Scientist: The target is an HTH domain protein from the Terrabacteria group.

Target sequence: MNVGLNKTEKKVIELLIENPSMTSIELSEKIGVTKRTIERAFKSLQEKEMIERIGSKRDVNWIVAR

Starting antibody Fv, numbered sequentially along each chain: VH: QVQLQQSGPELVRPGVSVKISCKGSGYTFTYHSMHWVKQSHAKSLEWIGVFIIRQDKANYNQKFKGRATMTVDKSSSTAYMELARLTSEDSAIYYCARLVLSGTGGTGMGYWGQGTSVTVSS VL: DIVLTQSPASLAVSLGQRATISCRASESLYFDGENYLNWFQQKPGQPPKLLISAASYLKSGVPARFIGSGSGTDFSLNIHPVEEDDTAMYFCQQEVDLPYTFGGGTKLEIK

Predicted structure:
């Protein structure tokens, strides 16, 4: 998968590889950006086929393509 | 070109098991999940579950838990779904499916196998 | 389980006119900034074909006359203008919560 990733997107990937169940709130706190910025990163990464969302609202599991 | 190729039709007696294969090609098999979907006569679509290949982990629809078993063989890029203790209500077309990018947002099941017809004769 | 109720169960539409298919969810499909509602088209003897994801995002290669809209619990698929090739079954599907579920389907015929 050959895509250009910004700094937030790279950090999200790194953190989801370590913990696939991290929430948007946990990621925003860990990276130091707003929840909305994380939501945009999720959208962008899904469009780029870098992540897939599997699970429920309370127990999400992110699949990272690498 | 992503392709999902399923095993051929099955005609079986009640009470036995069937194991359906789905070979993925044209992509890195372990980077993705594999979903299984049942379509019974007329239109009814039911999600059986998903196998998360990298994590070696299955999530089953409770309706099929205990009867359906999803597995993969990474070396052959093949997913399997076995359904046990078949009844006539299990007569259906069974699909494997993979998520795809759908333009500028979200994902969905965009790659489907051709389907495997299972007929349980009474 | 999230129940998706489609209406109508069937409709017949004249060539060039508008078809509207509704999908209502028993609970909100909105989560983390997205509506996890997909639309599929299925012709006889074929697997379902993904048309729209996240309520309104058109899959590459799908004609722009397919328009998905809605949010939360109420969604629609509009087809305008309807063409002969649009004769098919249409399903909505949610991916917000396990188990993933489908609507009961809508049969579209061109009269």
């Amino acid at each position: 998968m050959n895509v250009g990733l910004n700094k937030t997107e790279k950090k999200v990937i790194e953190l989801l590889i370590e913990n696939p169940s991290m929430t948007s709130i946990e990621l925003s706190e860990k990276i130091g950006v707003t929840k909305r910025t994380i939501e945009r990163a999720f959208k962008s990464l899904q469009e780029k086929e870098m992540i897939e969302r599997i699970g429920s609202k309370r127990d999400v599991n992110w699949i990272v393509a690498r | 070109q992503v392709q999902l190729q399923q095993s051929g039709p099955e005609l079986v007696r009640p009470g036995v098991s069937v194991k359906i294969s789905c070979k993925g090609s044209g992509y890195t098999f372990t980077y993705h999940s594999m979903h299984w979907v049942k379509q019974s006569h007329a239109k009814s679509l039911e999600w059986i579950g998903v196998f998360i290949i990298r994590q070696d982990k299955a999530n089953y629809n409770q309706k099929f838990k205990g009867r359906a078993t999803m597995t993969v063989d990474k070396s052959s890029s093949t997913a399997y779904m076995e359904l046990a203790r078949l009844t006539s209500e299990d007569s259906a077309i069974y699909y494997c499916a993979r998520l795809v990018l759908s333009g500028t947002g979200g994902t969905g099941m965009g790659y489907w196998g051709q389907g495997t017809s299972v007929t349980v004769s009474s | 389980d999230i129940v998706l109720t489609q209406s109508p169960a069937s409709l017949a539409v004249s060539l060039g006119q508008r078809a509207t298919i509704s999908c209502r969810a028993s609970e909100s499909l909105y989560f983390d900034g997205e509506n996890y509602l997909n639309w599929f088209q299925q012709k006889p003897g074929q697997p379902p074909k993904l048309l729209i994801s996240a309520a309104s995002y058109l899959k590459s290669g799908v004609p722009a006359r397919f328009i998905g809209s809605g949010s939360g619990t109420d969604f629609s698929l509009n087809i305008h203008p309807v063409e002969e090739d649009d004769t098919a079954m249409y399903f909505c599907q949610q991916e917000v919560d396990l188990p993933y579920t489908f609507g009961g389907g809508t049969k579209l015929e061109i009269k």

All structures and outcomes here are computed predictions, not measurements.

What does the first step, VL G33H, do?

Colleague: Predicted binding is essentially unchanged. In CDR-L1, histidine hydrogen-bonds to target E39, which glycine only grazes, but VL Y57 loses its bond to target K43, perhaps cancelling the gain.

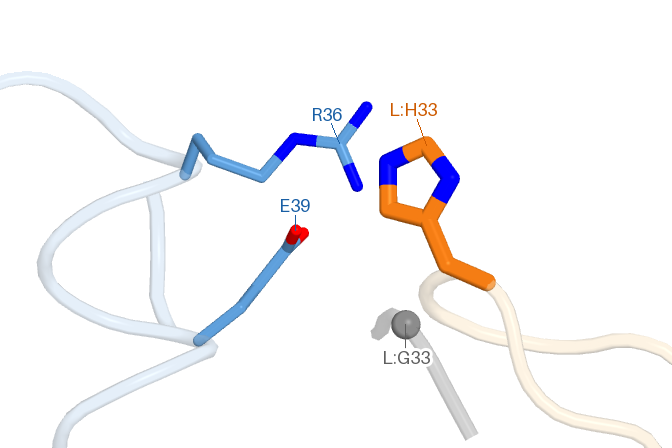
VL G33H near target R36 and E39, with the old side chain gray, the new one orange and target residues blue. Only one of the repeated predictions is pictured each time, with dashes for its possible hydrogen bonds; the text counts only contacts that most of the models share.

Scientist: And VH Y31W+S33R+N59S?

Colleague: This is predicted to weaken binding greatly. Originally, in CDR-H1, VH Y31 rests against target A65 and R66 and VH S33 hydrogen-bonds to target E52, while VH N59 in CDR-H2 skims target I54. The variant has no reliable pose, so the cause is uncertain.

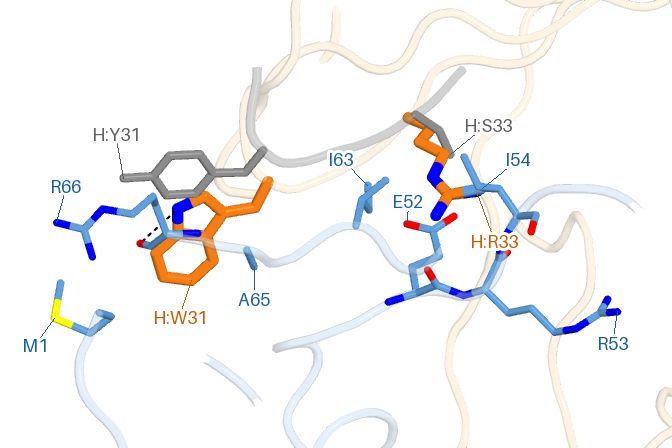
VH Y31W and S33R near target E52, I54, A65 and R66.

Scientist: What about VH S33R+G103R with VL F31M?

Colleague: Again, predicted binding weakens sharply, with no dependable pose. Arginine might complement target E52, or E47 beside CDR-H3, but is far bulkier than serine or glycine. Methionine also replaces the CDR-L1 ring lying against target R53 and K57.

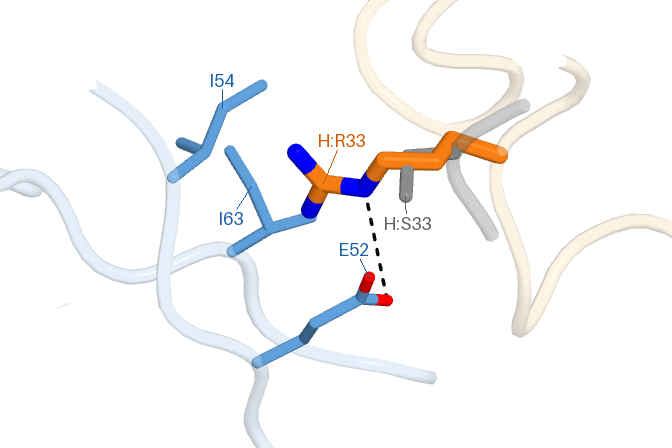
VH S33R near target E52, I54 and I63.

Scientist: Next is VH S33N with VL V96E+D97E.

Colleague: Binding is predicted to weaken severely, and the pose is unresolved. The original CDR-L3 residues contact target R53, S56 and K57. All three combinations replace VH S33, hinting that target E52 suits a small partner, though none isolates that substitution.

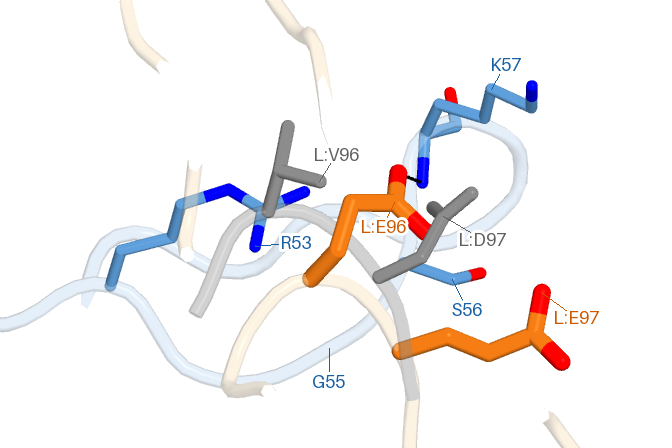
VL V96E and D97E near target R53, G55, S56 and K57.

Scientist: How does VL V96I fare?

Colleague: Predicted binding holds steady. The larger isoleucine still touches target K57, and its backbone bond moves from target R53 to K57, while VL S28 loses its own bond there. Contacts seem merely traded.

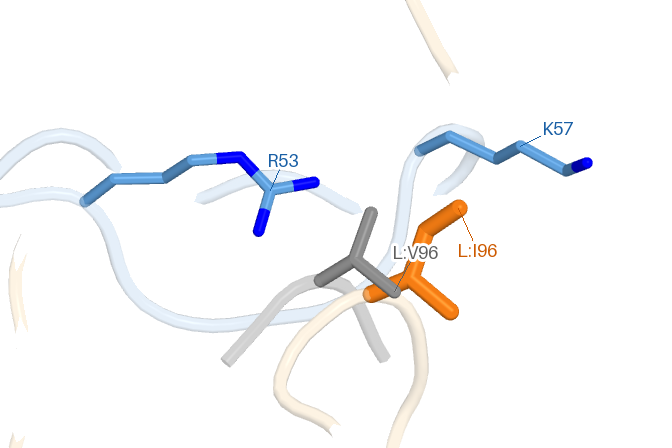
VL V96I beside target R53 and K57.

Scientist: And VL D97E alone?

Colleague: It is predicted to strengthen binding, and joins the parent sequence. Glutamate keeps aspartate's bond to the target K57 backbone, leans against that residue and adds a hydrogen bond to target S56, as does the VL L98 backbone. With charge unchanged, longer reach probably helps.

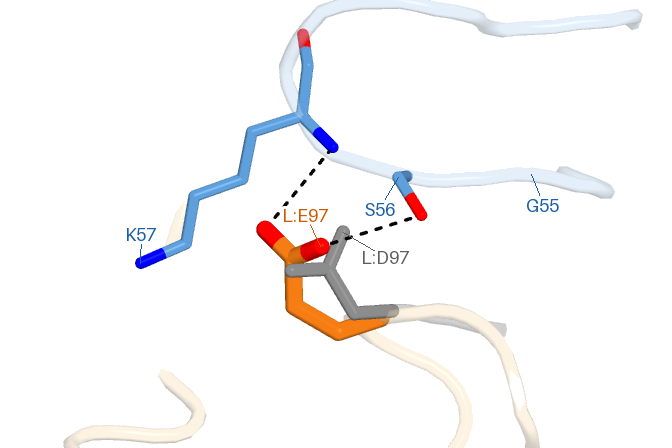
VL D97E beside target G55, S56 and K57.

Scientist: What happens with VH G105R?

Colleague: The prediction is weaker binding. This CDR-H3 glycine bonds through its backbone to target E49. Arginine trades that for a salt bridge with target E47 but approaches positive target K43, and repulsion or lost flexibility may outweigh the gain.

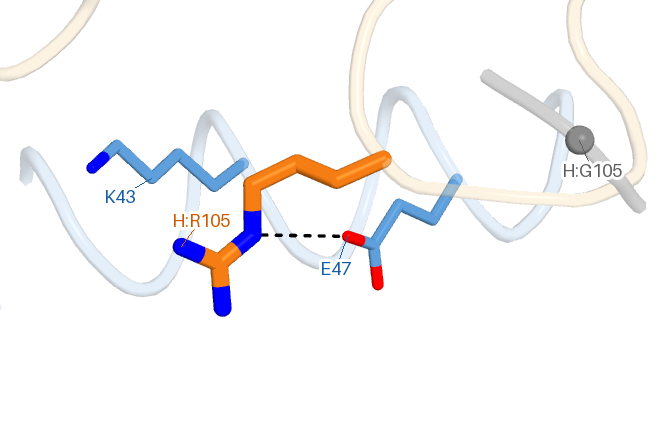
VH G105R near target K43 and E47, with the old binder laid onto the new pose.

Scientist: Then VH L101R+G108S with VL Y100A?

Colleague: Together they are predicted to weaken binding. In the parent's CDR-H3, VH L101 nestles against target I51, E52 and I63, and the VH G108 backbone bonds to target E52. VL Y100 in CDR-L3 bonds to the target G55 backbone. Losing leucine's nonpolar surface or tyrosine's ring could matter, but no trustworthy pose emerges.

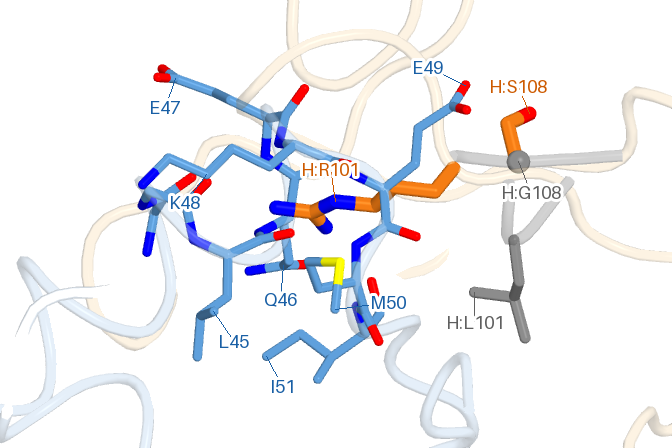
VH L101R and G108S near target residues K43 to I51, with the variant laid onto the earlier pose.

Scientist: What does VL E34K do?

Colleague: It weakens predicted binding. The CDR-L1 glutamate forms a salt bridge with target K43, despite negative target E47 nearby. Lysine only brushes target Q46, so the lost charge pair is the likely cost.

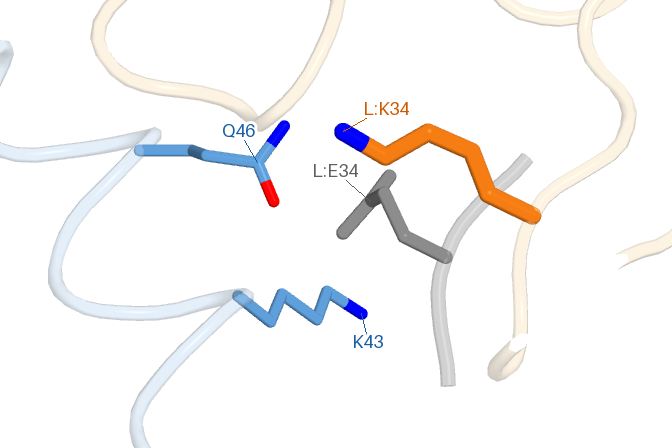
VL E34K near target K43 and Q46.

Scientist: And VL D32T, in the same loop?

Colleague: Binding is predicted to weaken. Aspartate hydrogen-bonds to target S24, pairs with K35 and touches F42, although it sits near negative E39. Neutral threonine keeps only contact with target E39, apparently giving up more than it relieves.

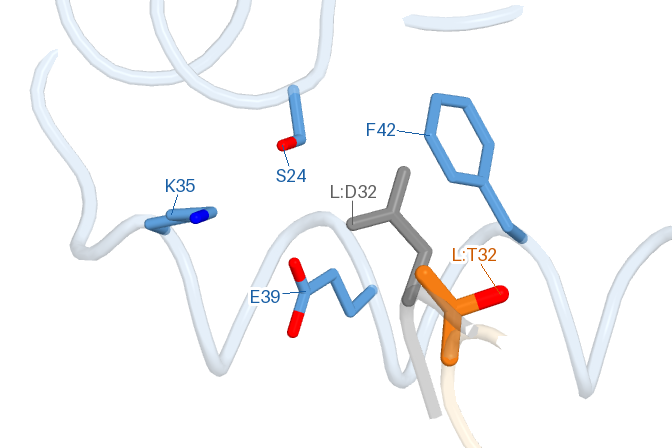
VL D32T among target S24, K35, E39 and F42.

Scientist: What about VH K57S with VL G33V+Y57N?

Colleague: These are predicted to strengthen binding greatly, and all enter the parent sequence. Valine gives VL 33 a nonpolar surface against target E39 and F42. VH 57 in CDR-H2 loses faint contact with target D59 and N61, and VL 57 in CDR-L2 releases target E47.

The pose shifts too: VH Y31 and H32 engage target E49, while VL D32 leaves both its K35 salt bridge and the repulsion from target E39. No single substitution can take the credit.

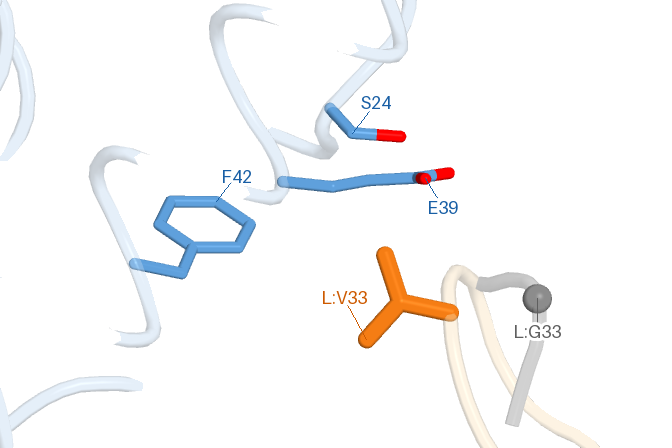
VL G33V near target S24, E39 and F42, with the old binder laid onto the new pose.

Scientist: How about VH T107I?

Colleague: Weaker binding is predicted. In CDR-H3, isoleucine presses against target Q46, which threonine hardly reaches. The contacts don't explain the decline, though a nonpolar group may suit that polar neighbor poorly.

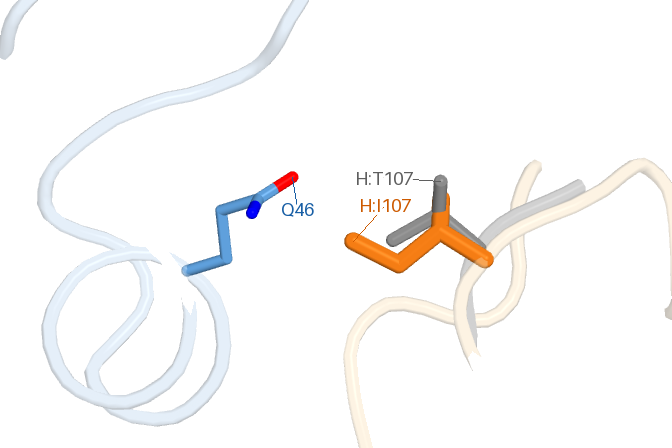
VH T107I beside target Q46.

Scientist: And VL Y100S?

Colleague: Predicted binding weakens dramatically. Tyrosine only lightly touches target R53, I54 and G55, and serine makes no lasting contact. Yet VH Y31, VH Q55 and VL D32 also lose contacts, suggesting that the ring supports the wider interface.

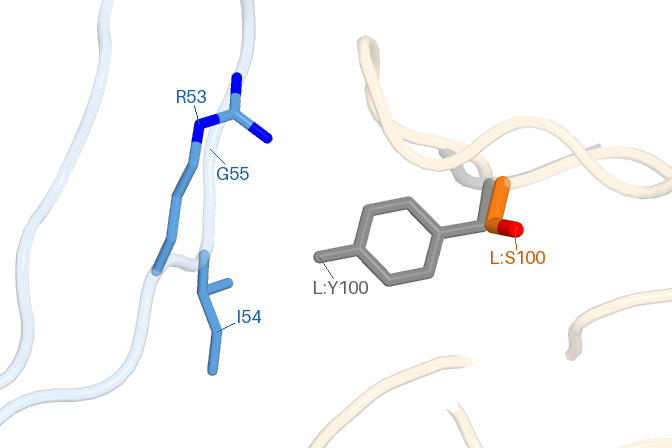
VL Y100S near target R53, I54 and G55.

Scientist: What does VL E97H do?

Colleague: It is predicted to strengthen binding, so the parent sequence takes it. Glutamate contacts target S56 and K57, whereas histidine bonds to the backbones of target S56 and D59 and lies along K57, R58 and D59. VL Y36 also gains a bond to target R53. Covering this loop appears to matter more than negative charge.

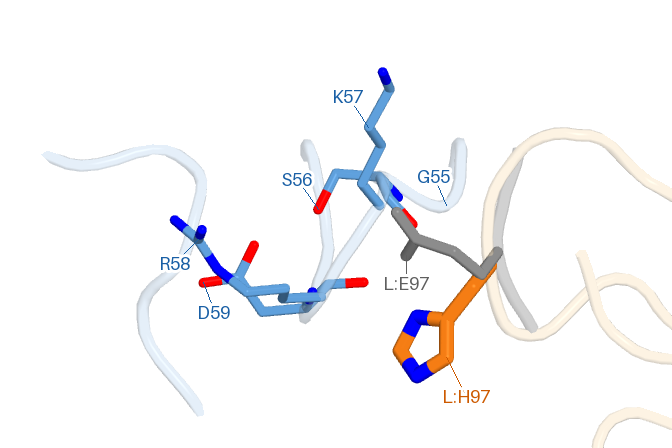
VL E97H along target residues G55 to D59.

Scientist: And the reversal, VL N57Y?

Colleague: Predicted binding stays about the same. Neither residue holds a stable contact with the target, so this position seems tolerant in the present pose. Asparagine stays.

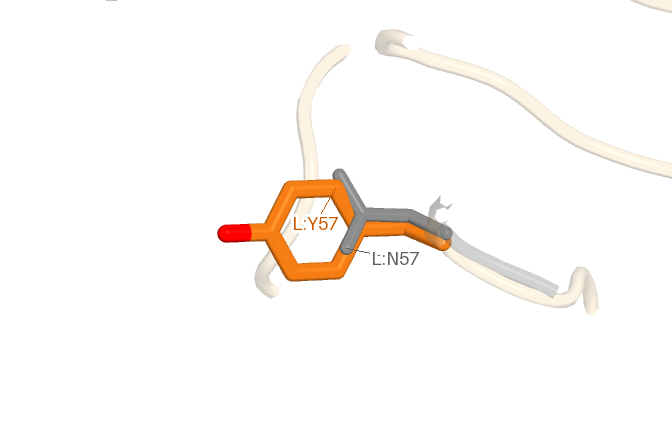
VL N57Y, with no target residue close enough to draw.

Scientist: What about VL L98F?

Colleague: It is predicted to weaken binding markedly. In CDR-L3, leucine fits against target G55 and S56, with a backbone bond to S56. Phenylalanine contacts target I54 and G55 instead, and that bond disappears. CDR-H2 contacts also rearrange, suggesting that the ring is too bulky.

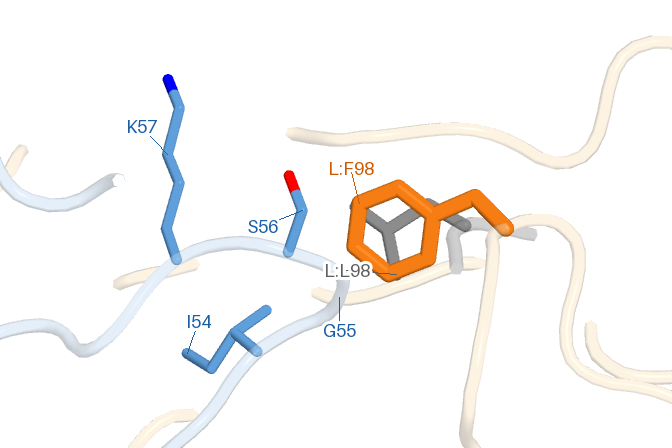
VL L98F near target I54, G55, S56 and K57.

Scientist: Which design is best overall?

Colleague: The one carrying VH K57S with VL G33V+Y57N+D97H, which is predicted to bind far more strongly than the start.

Its sequence is: VH: QVQLQQSGPELVRPGVSVKISCKGSGYTFTYHSMHWVKQSHAKSLEWIGVFIIRQDSANYNQKFKGRATMTVDKSSSTAYMELARLTSEDSAIYYCARLVLSGTGGTGMGYWGQGTSVTVSS VL: DIVLTQSPASLAVSLGQRATISCRASESLYFDVENYLNWFQQKPGQPPKLLISAASNLKSGVPARFIGSGSGTDFSLNIHPVEEDDTAMYFCQQEVHLPYTFGGGTKLEIK

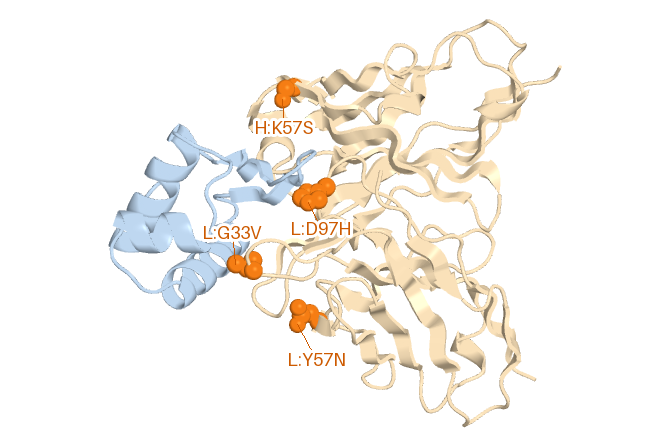
The final complex, with the target pale blue, the binder pale orange and side chains that differ from the start as orange spheres.

Scientist: So what does this target want from a binder?

Colleague: The predictions favor close coverage of target R53 to D59 by CDR-L3: a hydrogen-bonding histidine at VL 97, leucine at VL 98 and tyrosine at VL 100. In CDR-L1, they favor aspartate at VL 32 beside target S24, glutamate over lysine at VL 34 and, less certainly, valine at VL 33 against target F42.

In VH, the favored design uses polar H32 and small S33 to bond with target E49 and E52, and nonpolar V50 and I52 to cover target I54 and I63. The predictions discourage enlarging VL 98, shrinking VL 100, and placing arginine at VH 105 or isoleucine at VH 107. Replacing VH S33 also looks risky, though that evidence comes only from combinations.